# Nanobody against a fungal YCII-related domain protein: interface notes

The binder covers a mostly greasy patch on one face of the target. The patch centers on a helix whose exposed side offers oily side chains, with basic residues at its edge. A strand residue and parts of two loops, one near the C-terminus, complete the surface. The target is a YCII-related domain-containing protein from the leotiomyceta, a large group of fungi, and the sequence may be one domain of it. The binder is a nanobody (VHH).

All structures and outcomes here are computed, not measured: a prediction model scored the interface of each variant, and those scores are the source of every statement about better or worse binding. Whether any of these designs binds in reality is unknown.

Target sequence: MSLTRSTRQAYLQLARTLKYPSNLSKGRNVSAVDTPVKHEWIVILPDSEGALERRNKARPDHLKALIPRVAAGFWTFGGAVLEETEAPGEYLKVKGSVMLALAESKEQVLQALREDIFHTAGVWDWDKVQVLPFKTGIRKPL

Starting nanobody: QVQLQESGGGLVQAGGSLRLSCAASGNIVSRNSNGWYRQAPGKEREFVAAIFWDGVTVYADSVKGRFTISRDNAKNTVYLQMNSLKPEDTAVYYCASNLQAYWGQGTQVTVSS

Predicted starting complex, target first:
């Protein structure tokens, strides 16, 4: 509850026009040392060879499980990586995922990925996963 | 900017039906994930349904089988068909784009017993 005032004024200028979850307009100061710092992570997830059918079968469950993590602010971006640009009337040939996370550590991101059905069903190639510290510079709605 | 406008709310008796519409600016319905959320008085906003860019739909357990999300890409509009309505479905319903990135103003649905 001591989060209401923060030295991160640049982040909080936009948040002041939006309602904080606490609805108490507090948490603008950096309180003592008990507020965990979250970092941005870019997450690059190539699919395993031959994974497309497994991906399509698992996708409804994957998407349903994403929703609470998006609500919590953990996943801030997500999308499918394509073999080629889409063409009208053709199936999209997906070969992986890219996500952005807001999390305290790389380990938290990796744990979320291990719990995902795309991992447990062998959609993502775990040997090729990349979770890298990231800093968003430009973010514009489509 | 993304602009979302809900319509179709109102008062309906339990067991009845309503169809909500969400008109979006630009061509975002075909490119984005779109969804419906609701908030009852004194409760947190909760997920109802989503339709993703590839047409996959996802529903909250409490509405599955009663509600259907759909879209019309040519009209850049997302719909929520609500059948077999219950008093527990009473809430302000919000349209959202990219799941929770952009919100409409909400439309009231009231289900009387």
């Amino acid at each position: 509850m001591s989060l209401t005032r923060s030295t991160r004024q640049a982040y909080l200028q936009l948040a002041r026009t939006l309602k904080y979850p606490s609805n108490l307009s507090k948490g603008r100061n950096v309180s003592a040392v008990d507020t965990p710092v979250k970092h941005e992570w870019i997450v690059i997830l190539p699919d395993s060879e031959g994974a497309l059918e497994r991906r399509n079968k698992a996708r409804p469950d994957h998407l349903k499980a994403l929703i609470p993590r998006v609500a919590a602010g953990f996943w801030t971006f997500g999308g499918a990586v394509l073999e080629e640009t889409e063409a009208p009337g053709e199936y999209l040939k997906v070969k992986g995922s890219v996500m952005l996370a807001l999390a305290e550590s790389k380990e938290q991101v990796l744990q979320a990925l291990r719990e995902d059905i795309f991992h447990t069903a062998g959609v993502w190639d775990w040997d090729k996963v990349q979770v890298l510290p990231f800093k968003t510079g430009i973010r514009k709605p489509l | 900017q993304v602009q979302l406008q809900e319509s179709g709310g109102g008062l309906v008796q339990a067991g009845g039906s309503l169809r909500l519409s969400c008109a979006a600016s630009g061509n975002i319905v075909s490119r984005n994930s779109n969804g419906w959320y609701r908030q009852a008085p004194g409760k947190e906003r909760e997920f109802v349904a989503a339709i993703f860019w590839d047409g996959v739909t996802v529903y909250a357990d409490s509405v599955k089988g009663r509600f259907t999300i759909s879209r019309d890409n040519a009209k850049n509009t997302v719909y929520l068909q609500m059948n077999s309505l219950k008093p527990e479905d009473t809430a302000v319903y919000y349209c959202a784009s990219n799941l929770q990135a952009y919100w409409g103003q909400g439309t009231q649905v009231t289900v009387s017993s």

Residues are numbered sequentially along each chain, so nanobody positions do not follow an antibody numbering scheme.

In the starting model, the middle of the nanobody sits along the target's helix. CDR2 supplies F52 against L63, W53 against R59, A80 and L92, V56 against P60 and L63, and V58 against L63 and K64. D54 forms a salt bridge with R59. Two framework residues help: F47 rests on I67, and D61 pairs with K64. From CDR3, L99 meets V70, Q100 meets V70 and A71, and Y102 meets P141 in the C-terminal loop.

Each design below is compared with the best design so far, which at first is the starting nanobody.

## 1. Q100E/Y102E

This design put acidic side chains at two CDR3 positions. Q100 had lain against the target's V70 and A71, and Y102 had stacked against P141. Together, the edits are computed to be favorable, and both were carried forward. E100 kept the contacts with V70 and A71, while E102 had only a marginal contact with P141. The added negative charge may suit a target surface with basic residues nearby, although no new salt bridge appeared. The two edits came as a pair, so this result cannot say which one mattered.

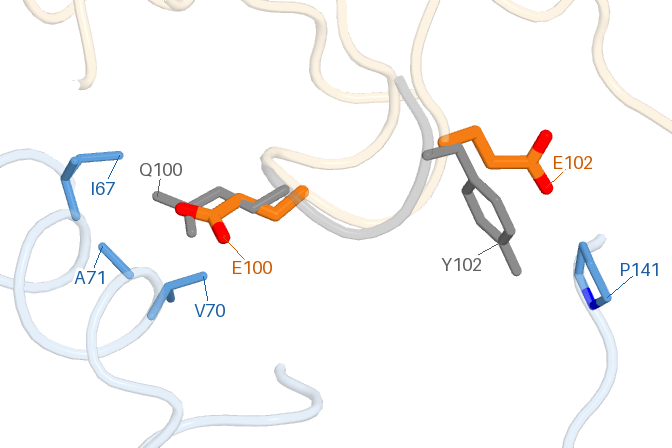
Close-up of Q100E/Y102E, with the old side chains in gray, the new ones in orange and the target's I67, V70, A71 and P141 in blue. In every panel, a dashed line is a polar contact in that particular model; some don't hold up in repeat predictions, and the text doesn't count them.

## 2. F52L

F52 in CDR2 rested its aromatic ring on the target's L63. The edit kept an oily side chain but replaced the ring with a smaller, branched one. Predicted binding was far weaker, so F52 stayed. The model could not place this variant with confidence, which leaves no reliable new contacts to describe. A likely reason is that leucine, though hydrophobic, does not replace the size and flat aromatic surface of phenylalanine.

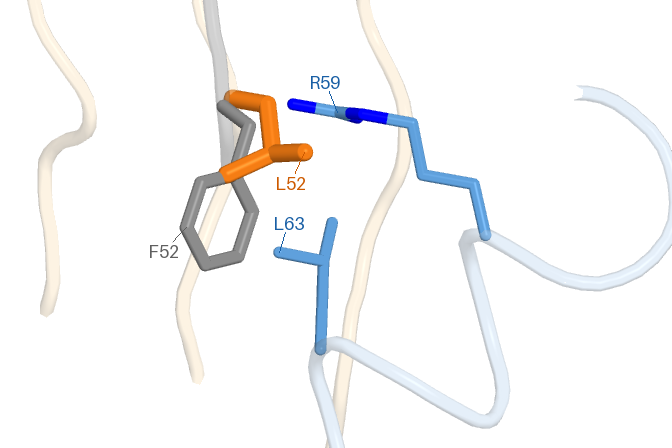
Close-up of F52L, with the variant laid onto the earlier design's pose and the target's R59 and L63 shown.

## 3. N98G

N98 lies in CDR3, just before L99, and had no steady contact with the target. The edit removed its side chain altogether. By the score, the glycine version is superior to the best design so far, and it took over that place. G98 made no steady contact either, but the binder's pose shifted and N32 in CDR1 came to rest on the target's L142. Glycine's small size and flexibility may have let the loop settle differently. That is only a guess, since the edited position itself touches nothing.

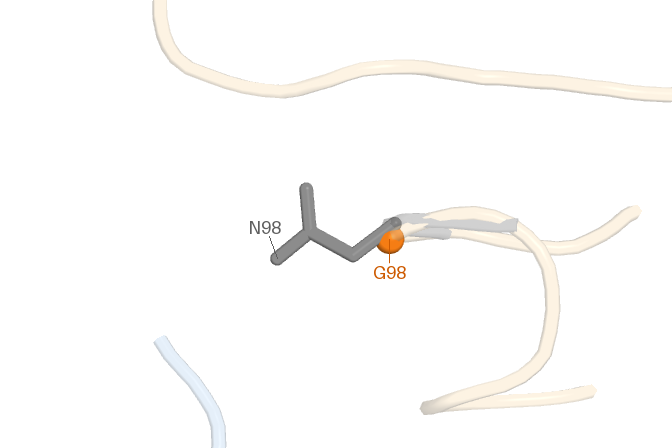
Close-up of N98G, with the old binder laid onto the new pose and no target residue close enough to be drawn.

## 4. F52I

Now in the N98G background, this design returned to F52, still resting on the target's L63. Isoleucine is another oily residue without a ring, branched closer to the backbone than leucine. The variant is expected to be a much weaker binder, and F52 was kept. Again the model gave no trustworthy placement for the new residue. The result fits the same inference as F52L: hydrophobic character alone does not seem to be enough here, and the aromatic ring appears to matter.

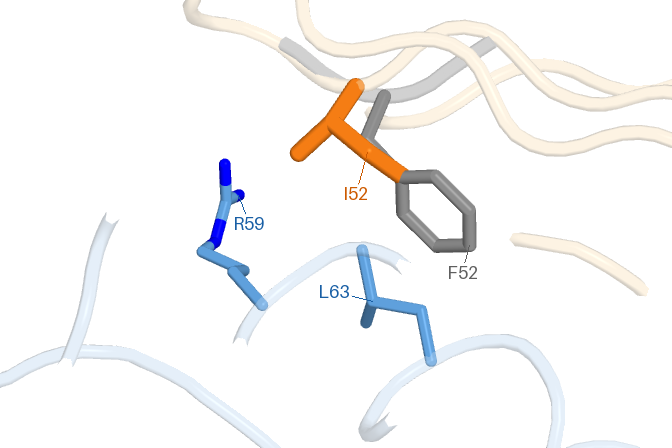
Close-up of F52I, with the target's R59 and L63 shown.

## 5. D54G

D54 in CDR2 both touched the target's R59 and formed a salt bridge with it. The edit to glycine gave up that charge pair and the whole side chain. Even so, predicted binding was stronger, and D54G joined the best design so far. G54 had no steady contact of its own. Next to it, W53 gained a hydrogen bond from its backbone to R59 and a new contact with V94, while N32 lost its contact with L142. The smaller residue may have given W53 room to settle, which would offset the lost salt bridge.

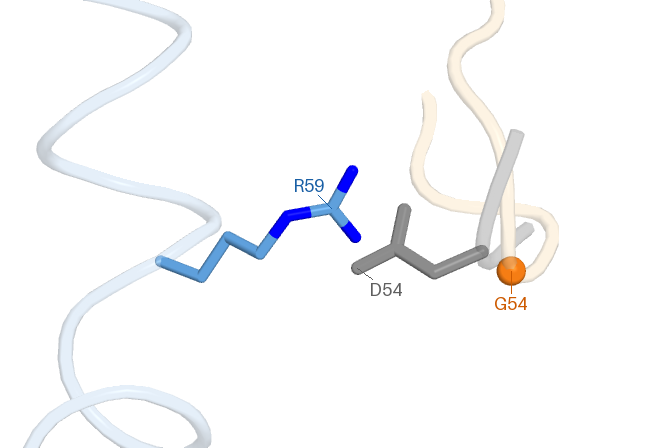
Close-up of D54G, with the target's R59 shown.

## 6. I28L/V56I

One edit fell in each of two loops. I28 in CDR1 had only a fleeting contact with the target's L142, and V56 in CDR2 sat against P60 and L63. The pair made next to no difference to the score, and the best design so far was left unchanged. L28 made a fuller contact with L142, and I56 kept both of V56's partners. All four side chains are hydrophobic, which probably explains why so little changed, though two small opposing effects could also cancel.

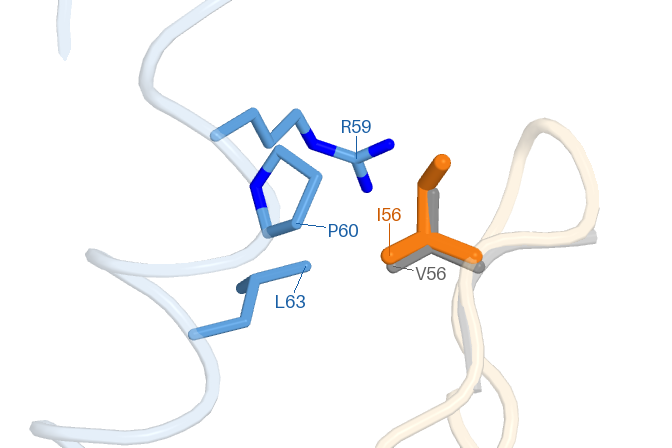
Close-up of V56I, with the target's R59, P60 and L63 shown.

## 7. W53F/Y59F

W53 lay against the target's R59, L92 and V94, and its backbone held a hydrogen bond to R59. Y59, also in CDR2, came only loosely near K64. Both edits kept an aromatic ring: one made it smaller, the other removed a hydroxyl. Computed binding was essentially level, and neither edit was adopted. F53 kept the backbone hydrogen bond and the contacts with R59 and L92, exchanging V94 for A80. F59 stayed at the fringe, like the tyrosine. Keeping an aromatic side chain at position 53 plausibly preserved most of what tryptophan offered.

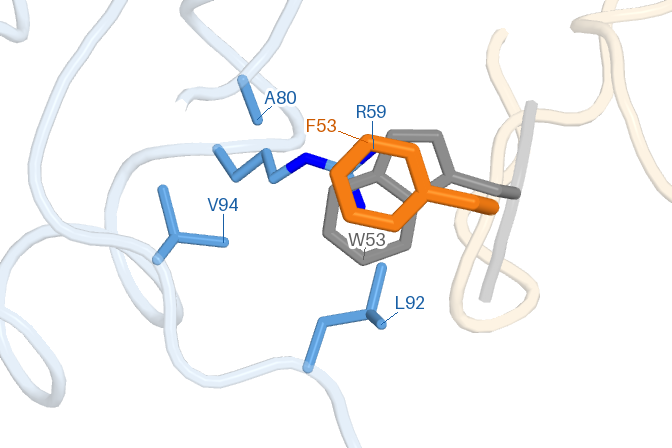
Close-up of W53F, with the target's R59, A80, L92 and V94 shown.

## 8. I28P/L99E

I28 still had only a slight contact with the target's L142. L99, in CDR3, was tucked against I67 and V70. This design placed a rigid proline at the first position and a charged glutamate at the second. The combination is computed to be strongly unfavorable, so both original residues stayed. The pose moved: P28 had no steady contact, E99 ended up against L142, and E100 lost V70 and A71. Placing a negative charge where an oily side chain had met oily partners is a likely cause, but the proline was never tested alone.

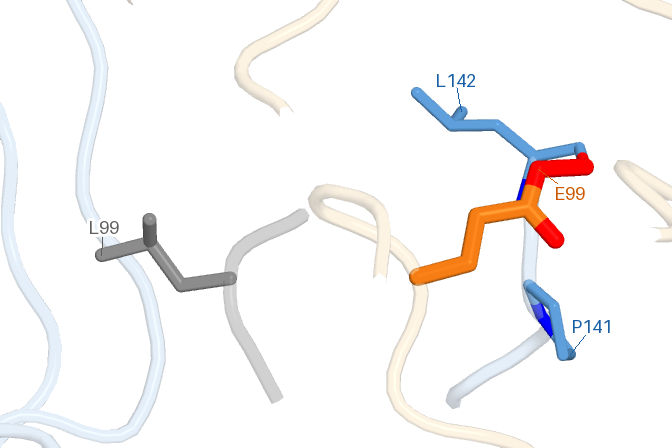
Close-up of L99E, with the old binder laid onto the new pose and the target's P141 and L142 shown.

## 9. F52Q/V58T

Both edits made the center of CDR2 more polar. F52 rested on the target's L63, and V58 touched L63 and the oily part of K64. By the score this design is far inferior, and it was set aside. Neither new side chain could be placed confidently, so its contacts remain unknown. Polar groups are costly to bury against a residue like L63, which may account for the drop. How much belongs to each edit cannot be separated here.

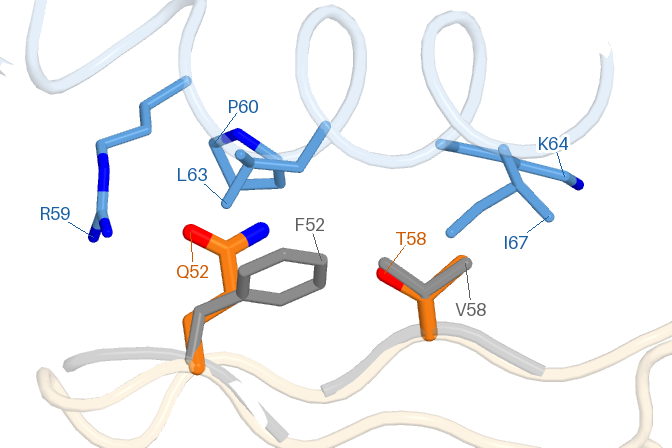
Close-up of F52Q/V58T, with the variant laid onto the earlier design's pose and the target's R59, P60, L63, K64 and I67 shown.

## 10. F52L

This is the same edit as in design 2, now made in a nanobody that also carries N98G and D54G. F52 was still in contact with the target's L63. Leucine is again expected to give a much weaker binder, and the phenylalanine was retained. The model once more lacked a confident placement. The changed background did not rescue the edit, which strengthens the inference that position 52 needs an aromatic ring.

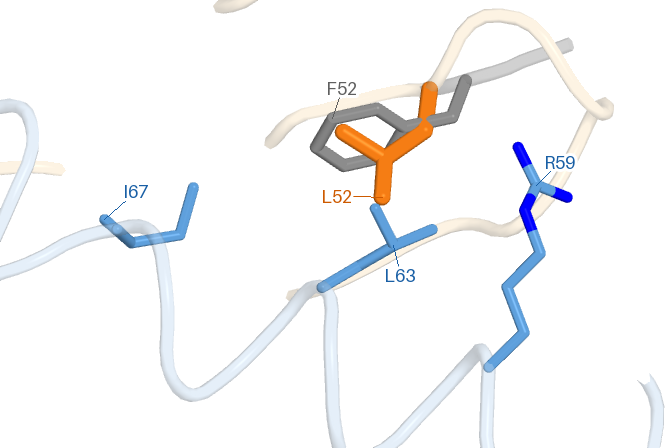
Close-up of F52L, with the variant laid onto the earlier design's pose and the target's R59, L63 and I67 shown.

## 11. W53T

Here W53, with its contacts to the target's R59, L92 and V94, gave way to a small polar residue. Predicted binding fell sharply, and W53 remained in place. T53 kept the backbone hydrogen bond to R59 but lost all of the side-chain contacts. The hydrogen bond therefore does not seem to be enough by itself. The broad aromatic surface is the more likely source of tryptophan's value, in keeping with the mild result when phenylalanine stood here.

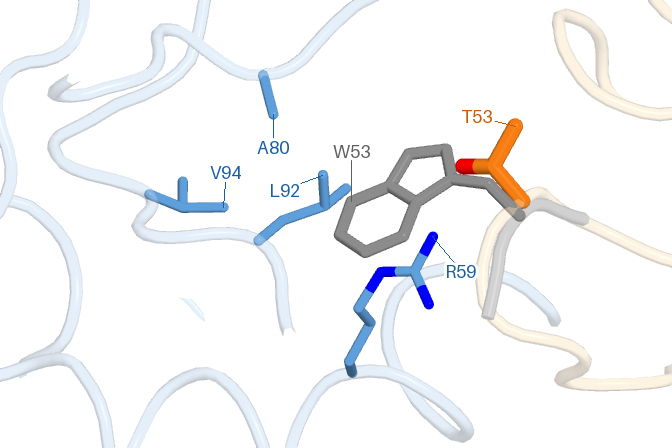
Close-up of W53T, with the target's R59, A80, L92 and V94 shown.

## 12. Y59F

This design tested the Y59 edit without any change at W53. Y59 only grazed the target's K64. The score hardly moved, and tyrosine was kept. F59 had the same slight contact, so the hydroxyl appears to contribute little. Since the edit is close to neutral alone, W53F probably had little effect of its own in the earlier pair.

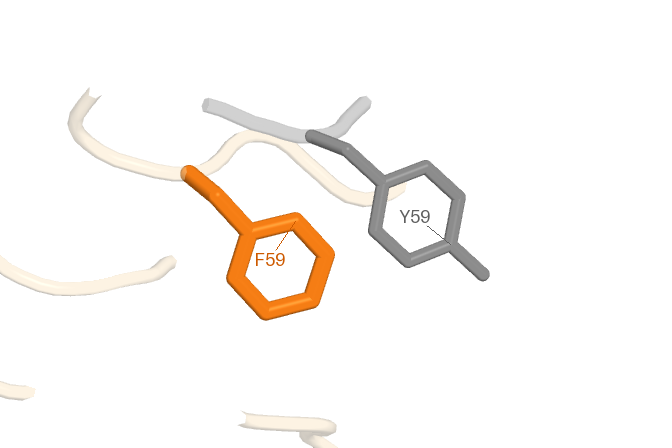
Close-up of Y59F, with no target residue close enough to be drawn.

## 13. V58D

V58 lay against the target's L63 and K64. Aspartate brought a negative charge close to a lysine, which might look like an opening for a salt bridge. The edit is nevertheless computed to be highly unfavorable, and valine stayed. No dependable pose was found, so whether D58 could reach K64 is unknown. The likely problem is charge set against the hydrophobic L63, and D61 already pairs with K64.

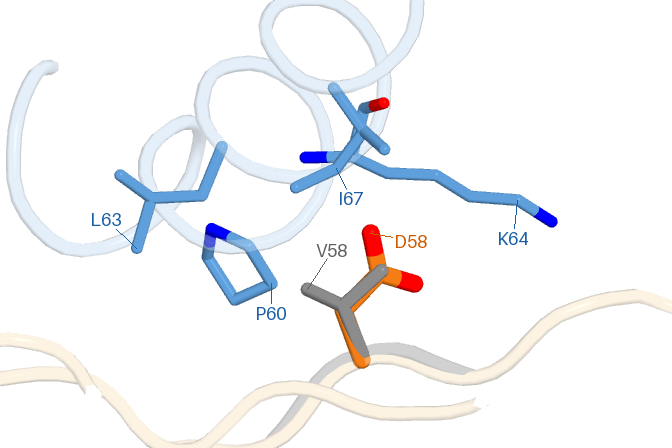
Close-up of V58D, with the variant laid onto the earlier design's pose and the target's P60, L63, K64 and I67 shown.

## 14. E102Y

This edit put back the starting residue at position 102. E102 by now had a proper contact with the target's P141. The two versions came out nearly equal by the score, and glutamate was kept. Y102 also rested on P141, so either side chain seems able to cover that proline. This hints that Q100E brought most of the gain in design 1, although the background had changed since then.

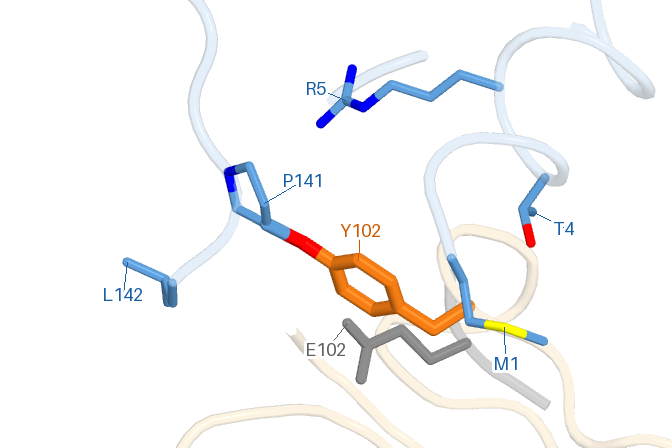
Close-up of E102Y, with the target's M1, T4, R5, P141 and L142 shown.

## 15. F52L/L99M

F52 was in contact with the target's L63, and L99 with I67 and V70. Both edits exchanged one hydrophobic residue for another. The pair is expected to be a far weaker binder, and neither was adopted. The model placed neither new side chain confidently. F52L had already been predicted to be damaging alone, so it may explain the whole loss, and L99M cannot be judged from this design.

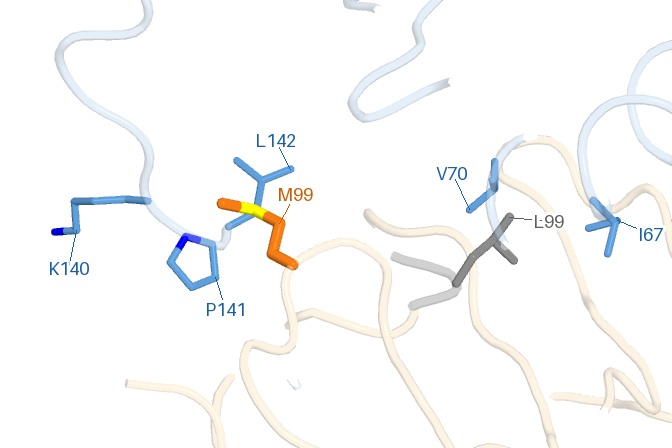
Close-up of L99M, with the variant laid onto the earlier design's pose and the target's I67, V70, K140, P141 and L142 shown.

## 16. F52I

Isoleucine returned at position 52, this time with D54G present. The residue it replaced, F52, still lay on the target's L63. Predicted binding was again much weaker, and F52 was kept. There was no reliable placement to interpret. The glycine at position 54 did not make the ringless side chain acceptable, consistent with a need for aromatic surface.

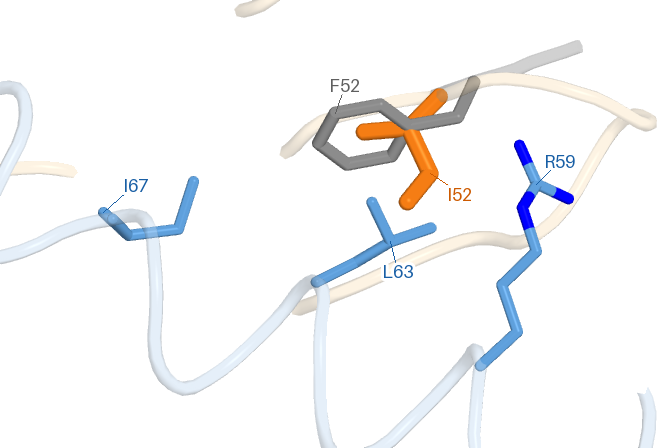
Close-up of F52I, with the variant laid onto the earlier design's pose and the target's R59, L63 and I67 shown.

## 17. L99F

L99 nestled against the target's I67 and V70, and phenylalanine offered a larger oily side chain at the same place. The design is inferior by the score, clearly though not drastically, and leucine was retained. F99 still reached I67 and V70, and V58 gained a contact with I67. However, E100 lost both V70 and A71. The bulkier ring may have crowded its neighbor out.

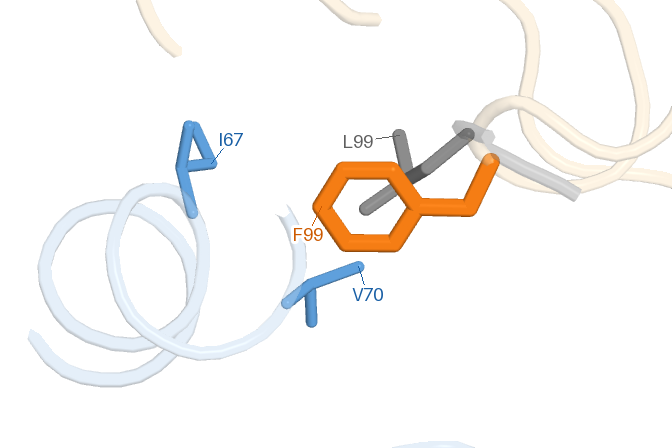
Close-up of L99F, with the target's I67 and V70 shown.

## The best design overall

The best design combines Q100E, Y102E, N98G and D54G, and its predicted binding is far stronger than that of the starting nanobody. The model is confident in its interface.

Best nanobody: QVQLQESGGGLVQAGGSLRLSCAASGNIVSRNSNGWYRQAPGKEREFVAAIFWGGVTVYADSVKGRFTISRDNAKNTVYLQMNSLKPEDTAVYYCASGLEAEWGQGTQVTVSS

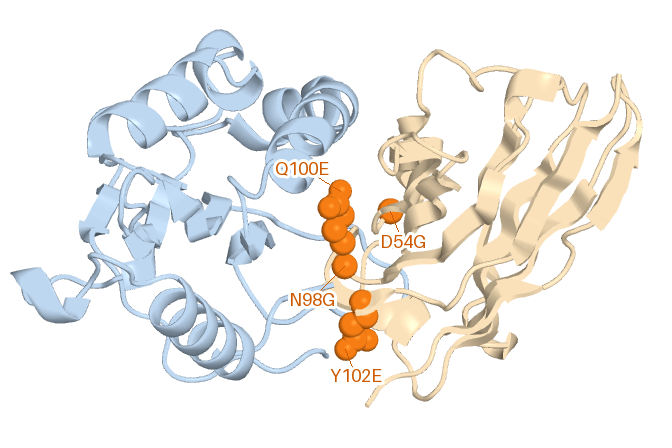
The whole complex of the best design, with the target in pale blue, the nanobody in pale orange and the side chains that differ from the start as orange spheres.

## What this target wants from a binder

The predictions favor an oily, well-fitted surface along the target's helix. Position 52 is the most demanding: it faces L63 and seems to need phenylalanine, since leucine and isoleucine both failed in two backgrounds. Position 53 wants a broad aromatic side chain over R59 and L92. Tryptophan and probably phenylalanine serve, while threonine does not.

Position 58 favors a compact hydrophobic residue such as valine against L63 and K64. Aspartate is predicted to be harmful there, and threonine is doubtful because it was tested only alongside F52Q. Position 56 seems to tolerate valine or isoleucine. At position 99, leucine suits I67 and V70. Phenylalanine looks too large, and glutamate is a poor prospect, though it was tried only with I28P.

Around these anchors, small or acidic residues can help. Glycine is favored at 98 and 54, even at the cost of a salt bridge to R59. Glutamate at 100 is probably useful beside V70 and A71, while 102 accepts glutamate or tyrosine near P141. The main things to avoid are polar or charged side chains facing L63, and the loss of aromatic surface at 52 or 53.